# Nanobody substitutions at the interface with a Crp/Fnr family regulator

The target is a Crp/Fnr family transcriptional regulator from Chitinophagaceae.

Target sequence: MNNDKDYIKTLLSEHFPFFDNTVKDFICEHGIAEEIKAGTLILRSGKHLKYITLVADGEMKVYREGEDEGEIFLYYLEPGNACAFSLVCASKREISKVMIKAQKDSTIILVPVQAMETLMRSNKSWYRFVVETYRYRFDDLLSAFDSVVFKKLDERLEEYLQTQWQKNDGRPLELTHQQIADDLHSTREVISRLLKKMEQKGMLTIQRNAITMH

Starting nanobody, numbered sequentially along the chain: AVQLQASGGGFVQPGGSLRLSCAASGFTFSLRVMGWFRQAPGKEREFVSAIESDGDTTYYADSVKGRFTISRDNSKNTVYLQMNSLRAEDTATYYCARIHPTLVDLLDSLGVVSVWGQGTQVTVSS

Co-folded model of the target and the binder:
């Protein structure tokens, strides 16, 4: 008995309900499911993309590699999403321009890039998914552009912490000042100063190894 | 159930050859990266070789390059390791493994393995 196909069908039905049965069956036949532990790097920039990556569970962080501090955050991938770069590169055999790391223990479905042409030609629910994926990523890029051009670091820090707070279900954030600085392309010293100012205004509480938003 | 059944181990003299086989079931073999790892007594398990689903893209540990050849037959759901010019230091339990296809850049890490097979013993001794 081939557990891959049954497992993939279950994942697709639960997390990609907008795919019709033809797409689900195709992915079950040609795809593979992988369990990825938190912290695992699953895509490095500069490597050829061989798979379209669908996130069925967990969370992936998509970022670009910087030279000194390392990471330029772009967006998260949630269940029901695909990596937009894998969708583009699949049609042209391009190398990756981004890094992807599992933020949580995650389940992904890998579909060979060679399948893209067949899926796009044959199936309305797939091509709608592709178009919608690009639309959301374009909106994410516009927001990131706005942040770089128009928002001050203090605004970016506040938005960052609120996003993390919501994703953590309102629990204290176990983030170091250095981790926050890396994510916002600043220094630990600047971030510490800004956090102190926010605490003095009553916007958050800084605790040992934790930040609680108010 | 996912199973990886390794066979073909045994005793051989230095300079000799052995061929290991690993029969796979319970998953879509033709879409997966497969490989071999080994563990000598008292040592940590280490990477030996891997082969991508295409059957042409292969990887080898430096210690076995030129002596070992990995291959696969997707019609039989089987991966092979041809071991030539065997040395005493090749003595180990050899494990067939299924490898996360996105992690082939990290083969020095055991974390790249999604499924381990049971081992087969290879002993190289005069």
């Amino acid at each position: 008995m081939n557990n891959d196909k049954d497992y993939i069908k279950t994942l697709l039905s639960e997390h990609f309900p907008f795919f019709d049965n033809t797409v689900k069956d195709f992915i079950c036949e040609h795809g593979i499911a992988e369990e990825i532990k938190a912290g695992t790097l699953i895509l490095r920039s500069g490597k050829h993309l061989k798979y379209i990556t669908l996130v069925a569970d967990g969370e992936m962080k998509v970022y670009r590699e910087g030279e000194d501090e390392g990471e330029i955050f772009l967006y998260y991938l949630e269940p029901g999403n695909a990596c937009a770069f894998s969708l583009v590169c699949a049609s042209k055999r391009e190398i990756s321009k981004v890094m992807i790391k599992a933020q949580k223990d995650s389940t992904i479905i890998l579909v060979p890039v060679q399948a893209m042409e067949t899926l796009m030609r044959s199936n309305k629910s797939w091509y709608r998914f592709v178009v919608e994926t690009y639309r959301y990523r374009f909106d994410d890029l516009l927001s990131a552009f706005d942040s770089v051009v128009f928002k001050k670091l203090d605004e970016r820090l506040e938005e960052y912490l609120q996003t993390q707070w919501q994703k953590n279900d309102g629990r204290p954030l176990e983030l170091t000042h250095q981790q926050i600085a890396d994510d916002l392309h600043s220094t630990r010293e600047v971030i510490s100063r800004l956090l102190k100012k926010m605490e003095q205004k009553g916007m958050l509480t800084i605790q040992r190894n934790a930040i609680t938003m108010h | 159930a996912v199973q990886l059944q390794a066979s073909g181990g045994g005793f051989v003299q230095p300079g000799g050859s052995l061929r290991l086989s690993c029969a796979a079931s319970g998953f879509t073999f033709s879409l997966r990266v497969m490989g071999w790892f080994r563990q000598a007594p008292g040592k940590e398990r280490e990477f030996v070789s891997a082969i991508e689903s295409d059957g042409d893209t292969t990887y080898y540990a430096d210690s076995v390059k030129g002596r070992f050849t990995i291959s696969r037959d997707n019609s039989k759901n089987t991966v092979y390791l041809q071991m030539n010019s065997l040395r005493a230091e090749d003595t180990a339990t050899y494990y067939c493994a299924r490898i996360h296809p996105t992690l082939v850049d990290l083969l020095d890490s055991l974390g790249v393995v999604s499924v381990w097979g049971q081992g087969t013993q290879v002993t190289v001794s005069s």

All structures and outcomes here come from computation, not from experimental measurement.

## CDR3 and CDR1 along the target's N-terminal region

In round 1, H100→N in CDR3 improves predicted binding and gives the new working design. The histidine hydrogen-bonds to target E34 and rests against E34 and I36, both in a strand, whereas the smaller asparagine only lies against E34 in this model. Since contacts are lost and none appear, they do not explain the gain.

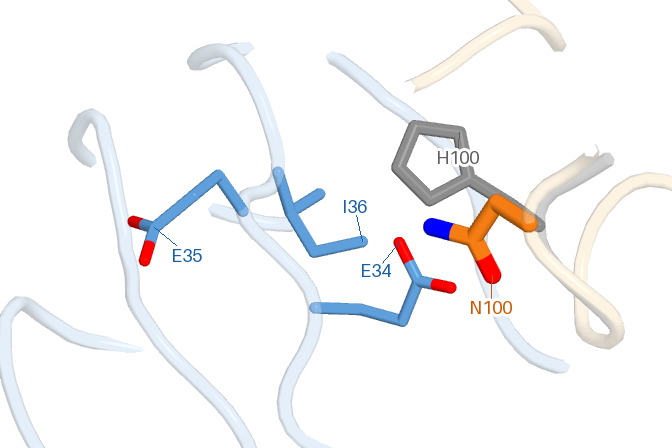
H100→N beside target E34, E35 and I36, with the old side chain in gray, the new one in orange and target residues in blue. The close-ups each come from a single predicted structure, whose polar contacts are dashed; the text goes by what most predictions agree on, which may be fewer bonds.

Round 2 makes T28→I in CDR1, which ranks far lower, so T28 stays. The threonine hydrogen-bonds to target N2 and, through its backbone, to target D4. With isoleucine, the nanobody cannot be placed reliably on the target. Isoleucine keeps the branched shape but is larger and lacks the hydroxyl, which probably suits this polar end of the target poorly.

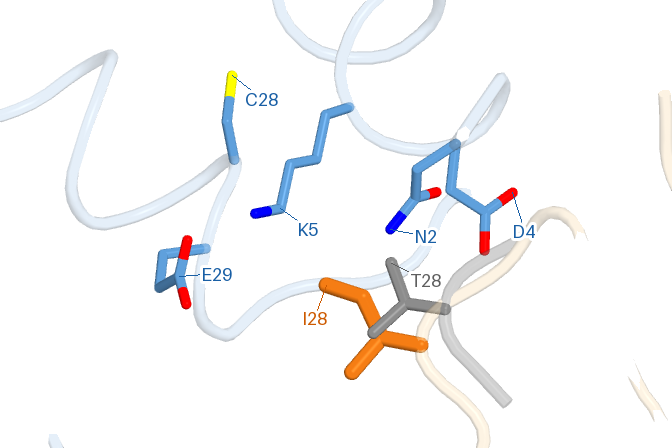
T28→I near target N2, D4 and K5.

In round 3, L31→N in CDR1 reduces predicted binding and is set aside. Leucine covers target H30, G31 and I32, where a helix leads into a strand, while asparagine reaches only I32. Binder G26 also loses its backbone hydrogen bond to target N3, and binder P101 leaves target I32, although binder L106 now meets target L41. A polar amide seems to cover this surface less well than a hydrocarbon side chain.

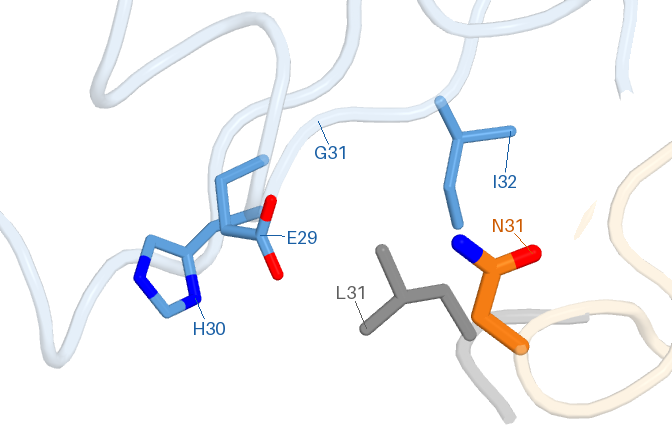
L31→N against target H30, G31 and I32.

Round 4 introduces G26→V in CDR1. It is expected to hurt greatly, and glycine is retained. G26 and target N3 share a hydrogen bond between their backbones, but the valine variant has no dependable bound arrangement. Glycine allows backbone angles that are difficult for valine, so the substitution may distort the loop or crowd the target's N-terminus.

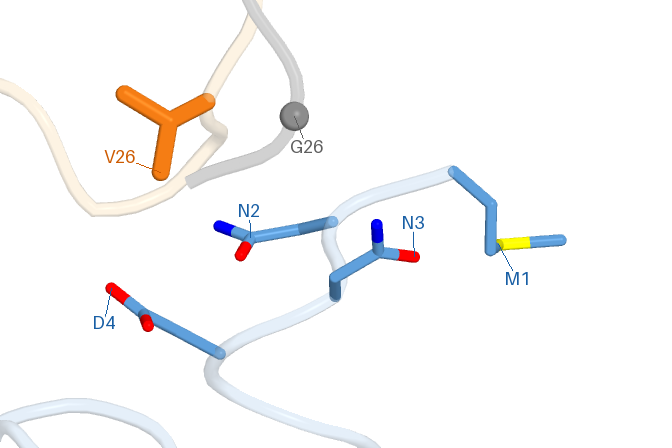
G26→V, superimposed on the working design's pose, near target M1, N2, N3 and D4.

In round 5, P101→V in CDR3 outperforms the working design in silico and is carried forward with N100. Proline contacts target I32, E34, Y51 and L110. Valine stays against I32 and Y51 and adds a hydrogen bond from its backbone to E34. Proline has no backbone NH to donate, so the likely advantage is a new polar link made while the side chain remains small and hydrophobic.

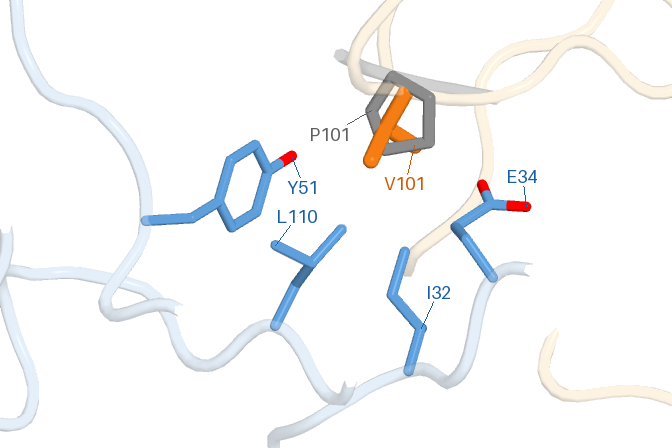
P101→V among target I32, E34, Y51 and L110.

## CDR3 near target I42 and E34

Round 6 tests T102→W in CDR3, and predicted binding is sharply reduced. Threonine nestles against target I42 and L110, whereas the tryptophan variant yields no trustworthy model of the complex. These neighbors are hydrophobic, but the space between them is probably too small for an indole ring. The working design keeps T102.

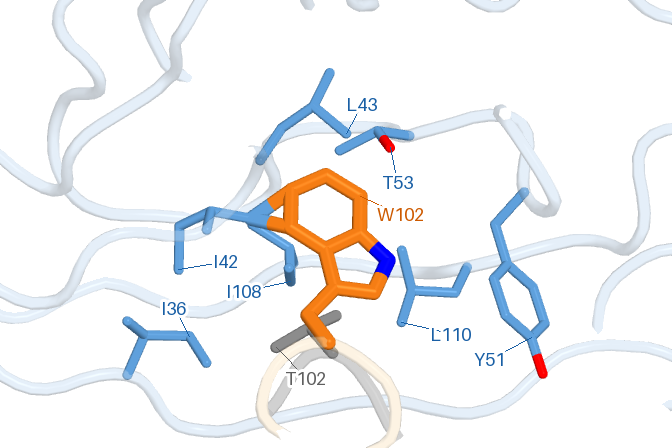
T102→W among target I36, I42, Y51, I108 and L110.

Round 7 restores the starting residue with N100→H, which ranks lower and is not kept. Histidine regains its hydrogen bond to target E34 and its contact with I36. Meanwhile, the salt bridge from binder D105 to target K47 gives way to simple packing. That loss may contribute, but the firmer lesson is that asparagine is preferred with either proline or valine beside it.

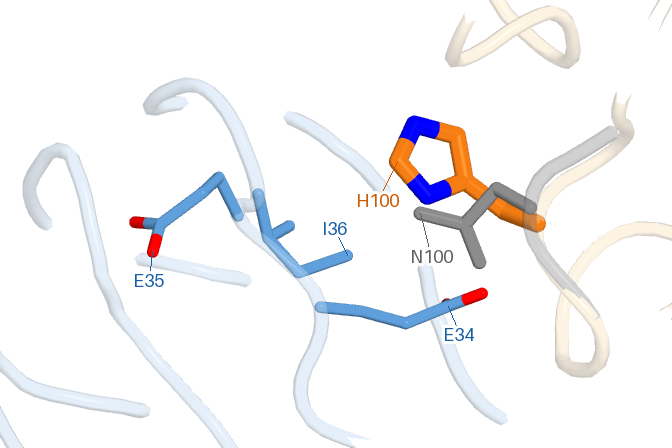
N100→H alongside target E34, E35 and I36.

## CDR1 opposite target D4

In round 8, T28→E underperforms in silico, leaving threonine in place. The hydrogen bonds to target N2 and D4 vanish, and glutamate finds no lasting partner. Binder L31 also slips off target H30, while binder D105 gains packing against target K47. Repulsion from target D4 is plausible, but since neutral isoleucine also fares poorly, the common cause is more likely the loss of threonine's compact hydrogen-bonding side chain.

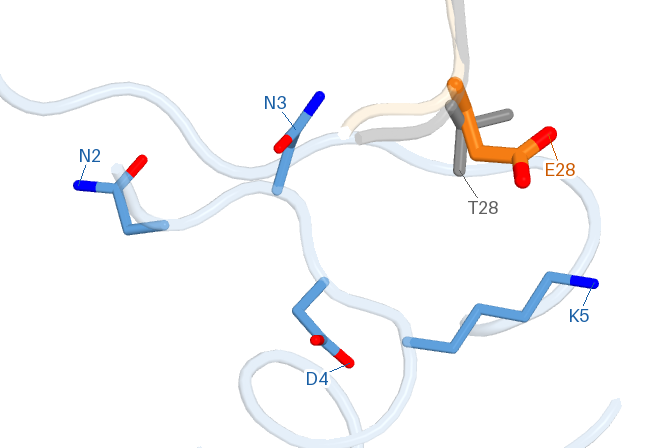
T28→E beside target N2, N3, D4 and K5.

Round 9 makes R32→Q, which is expected to hurt and is discarded. Arginine forms salt bridges with target D4 and E34, lies against I32 and hydrogen-bonds to the backbone of A33. The shorter, neutral glutamine merely grazes D4 and I32. Binder T28 loses its backbone bond to target D4, and a new hydrogen bond from binder T102 to target E34 apparently does not compensate.

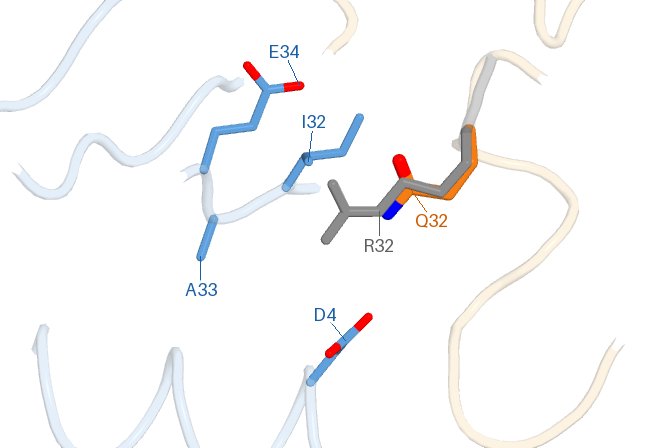
R32→Q facing target D4, I32, A33 and E34.

In round 10, R32→K ranks far below the working design, so R32 remains. The prediction settles on no reliable placement, leaving no lysine contacts to compare with those of arginine. Positive charge alone appears insufficient. Arginine's broad guanidinium group can donate hydrogen bonds across a wider span than lysine's amine, which may be what lets it join target D4, A33 and E34.

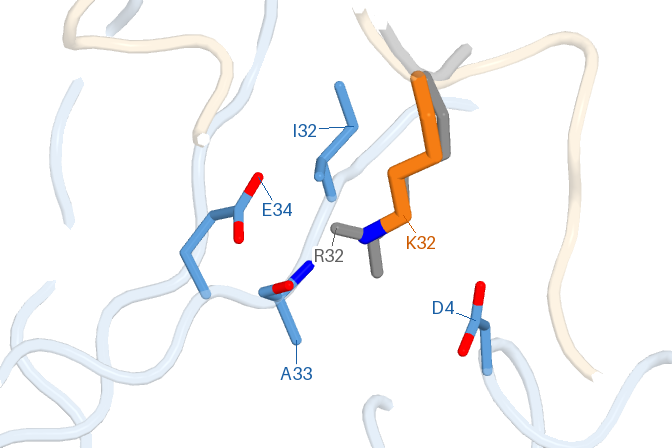
R32→K near target D4, I32, A33 and E34.

## CDR3 positions 101 to 103

Round 11 introduces V101→R, which greatly reduces predicted binding and is dropped. Valine sits against target I32 and Y51 with its backbone bonded to E34, while the arginine variant's position on the target is uncertain. Although the acidic E34 is close, a long charged side chain probably cannot fit where a compact hydrophobic one does.

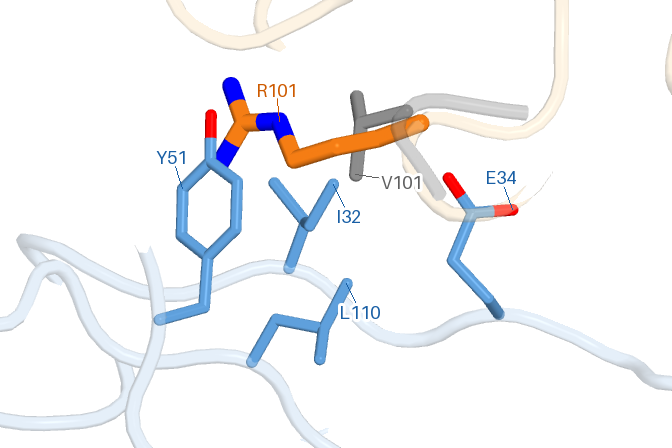
V101→R among target I32, E34, Y51 and L110.

In round 12, T102→V ranks higher and joins N100 and V101 in the working design. Threonine and valine touch the same target residues, I42 and L110. They are nearly identical in shape, but valine has a methyl group in place of the hydroxyl. The gain plausibly comes from removing a polar group from hydrophobic surroundings without adding the bulk of tryptophan.

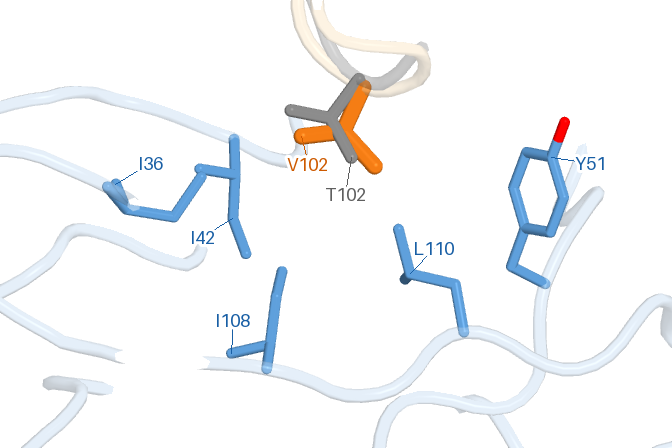
T102→V among target I36, I42, Y51, I108 and L110.

Round 13 tests L103→K, which underperforms by a wide margin in silico, and leucine is retained. L103 rests on target T40 and I42, whereas lysine only brushes T40. The salt bridge between binder D105 and target K47 also disappears. Lysine probably gives up useful hydrophobic cover of I42, and its charge may disturb the nearby ion pair.

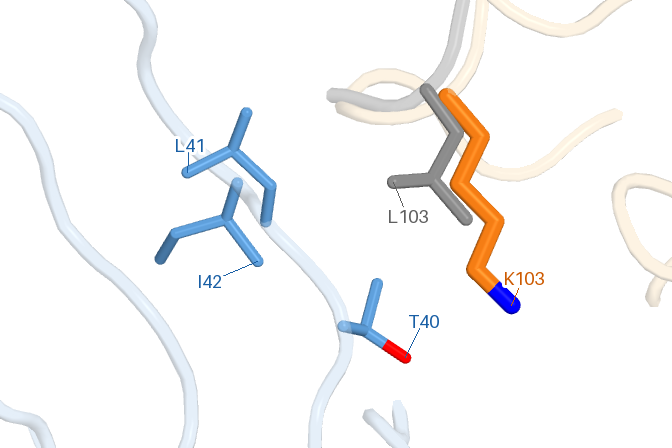
L103→K next to target T40, L41 and I42.

## CDR1 position 32 and the CDR3 loop

With R32→Y in round 14, predicted binding is reduced, and the working design stands. Tyrosine hydrogen-bonds to target D4 and still contacts I32, but lacks arginine's links to A33 and E34. Binder R98 picks up a salt bridge with target D4, while binder T28 loses its backbone bond to that residue and binder V101 no longer packs against target E34. The aromatic ring seems to replace only part of what arginine provides.

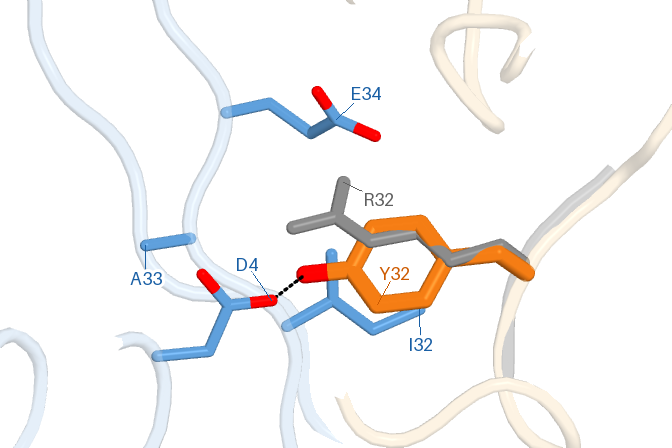
R32→Y facing target D4, I32, A33 and E34.

Round 15 returns to a starting residue with V101→P, which ranks much lower, so valine stays. Proline keeps the packing against target I32, E34 and Y51 and even adds L110. However, the backbone hydrogen bond to E34 is gone, as is a bond that binder N100 by now makes to the backbone of target E35. Together with round 5, this suggests that hydrogen bonding along the strand matters more than the extra packing.

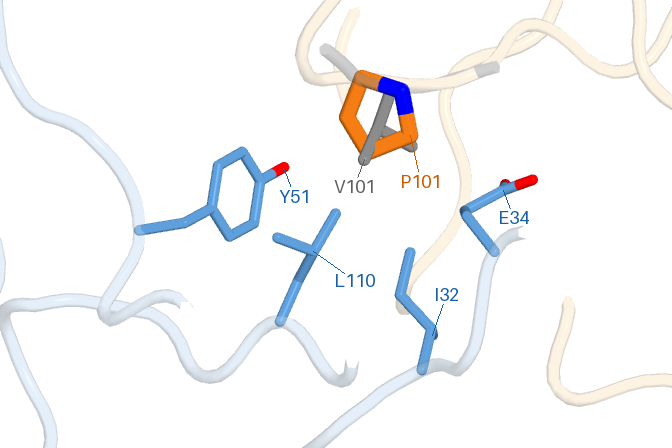
V101→P against target I32, E34, Y51 and L110.

In round 16, D108→H in CDR3 leaves predicted binding essentially unchanged and is not adopted. Neither aspartate nor histidine makes a persistent contact with the target, which probably explains why removing the negative charge matters so little.

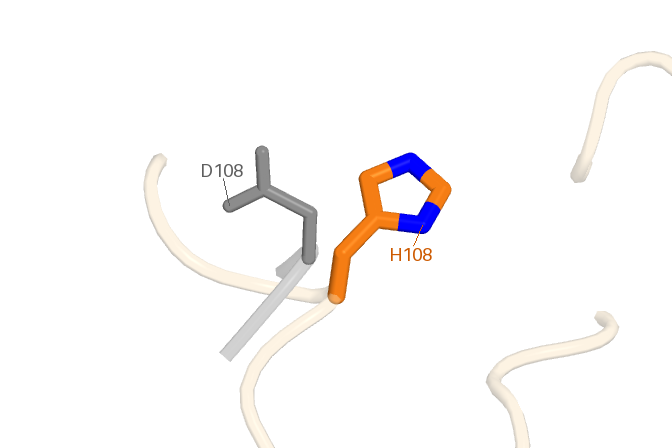
D108→H, with no target residue near enough to be drawn.

Round 17 repeats R32→K, now with V102 present. It is again expected to hurt greatly and is rejected. This time the contacts can be compared: lysine keeps the salt bridge to target D4 and the packing against I32, but loses the salt bridge to E34 and the bond to the A33 backbone. This supports the inference that arginine is favored for engaging the target's helix and strand at once, through polar links that none of its replacements fully reproduce.

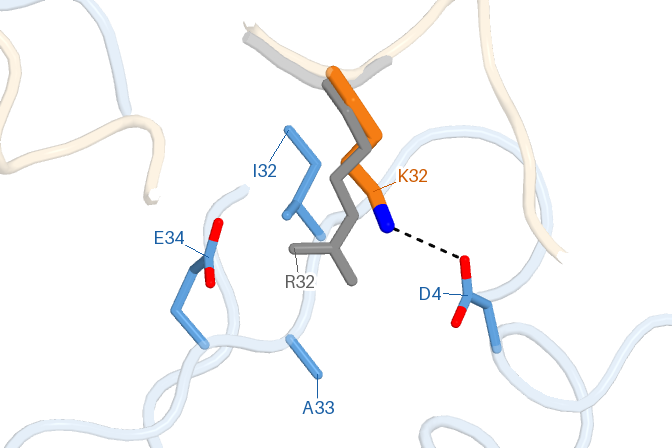
R32→K beside target D4, I32, A33 and E34.

## The interface as a whole

The best design carries H100→N, P101→V and T102→V. It ranks far higher than the starting nanobody, and its interface is predicted with confidence.

Final sequence: AVQLQASGGGFVQPGGSLRLSCAASGFTFSLRVMGWFRQAPGKEREFVSAIESDGDTTYYADSVKGRFTISRDNSKNTVYLQMNSLRAEDTATYYCARINVVLVDLLDSLGVVSVWGQGTQVTVSS

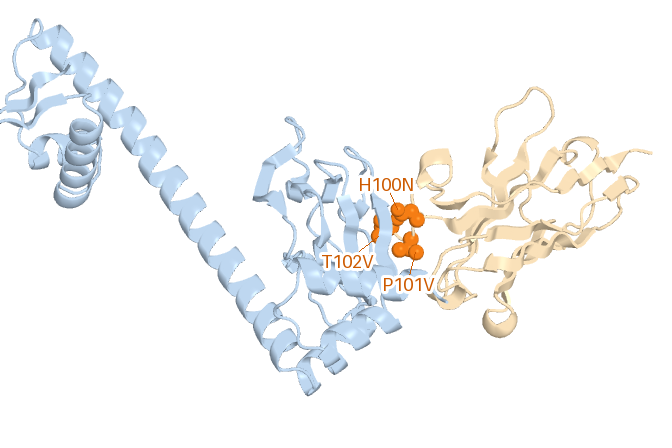
The final complex, with the target in pale blue, the binder in pale orange and the side chains that differ from the start as orange spheres.

The predictions favor a binder that meets the target's I32–E35 strand with both CDR1 and CDR3. In CDR1, they favor a small hydroxyl-bearing threonine at 28 for target N2 and D4, a hydrophobic leucine at 31 for target H30 and I32, and specifically arginine at 32 to link target D4, A33 and E34. Glycine is preferred over valine at 26, although its bond to target N3 is not among the final contacts.

In CDR3, the models prefer asparagine at 100, which ends up hydrogen-bonded to target E34 and the backbone of E35. A run of aliphatic residues follows. Binder V101 covers target I32 and Y51 while offering its backbone NH to E34, binder V102 fits against target I42 and L110, and binder L103 lies on target T40 and I42. Salt bridges from binder E52 in CDR2 to target K50 and from binder D105 to target K47 complete the modelled interface, though neither acidic residue is tested by substitution.

The predictions disfavor proline at 101, bulky or positively charged side chains where tried within 101–103, a polar amide at 31, and larger residues without a hydroxyl at 28. They also disfavor every tested replacement of R32, including the seemingly conservative lysine.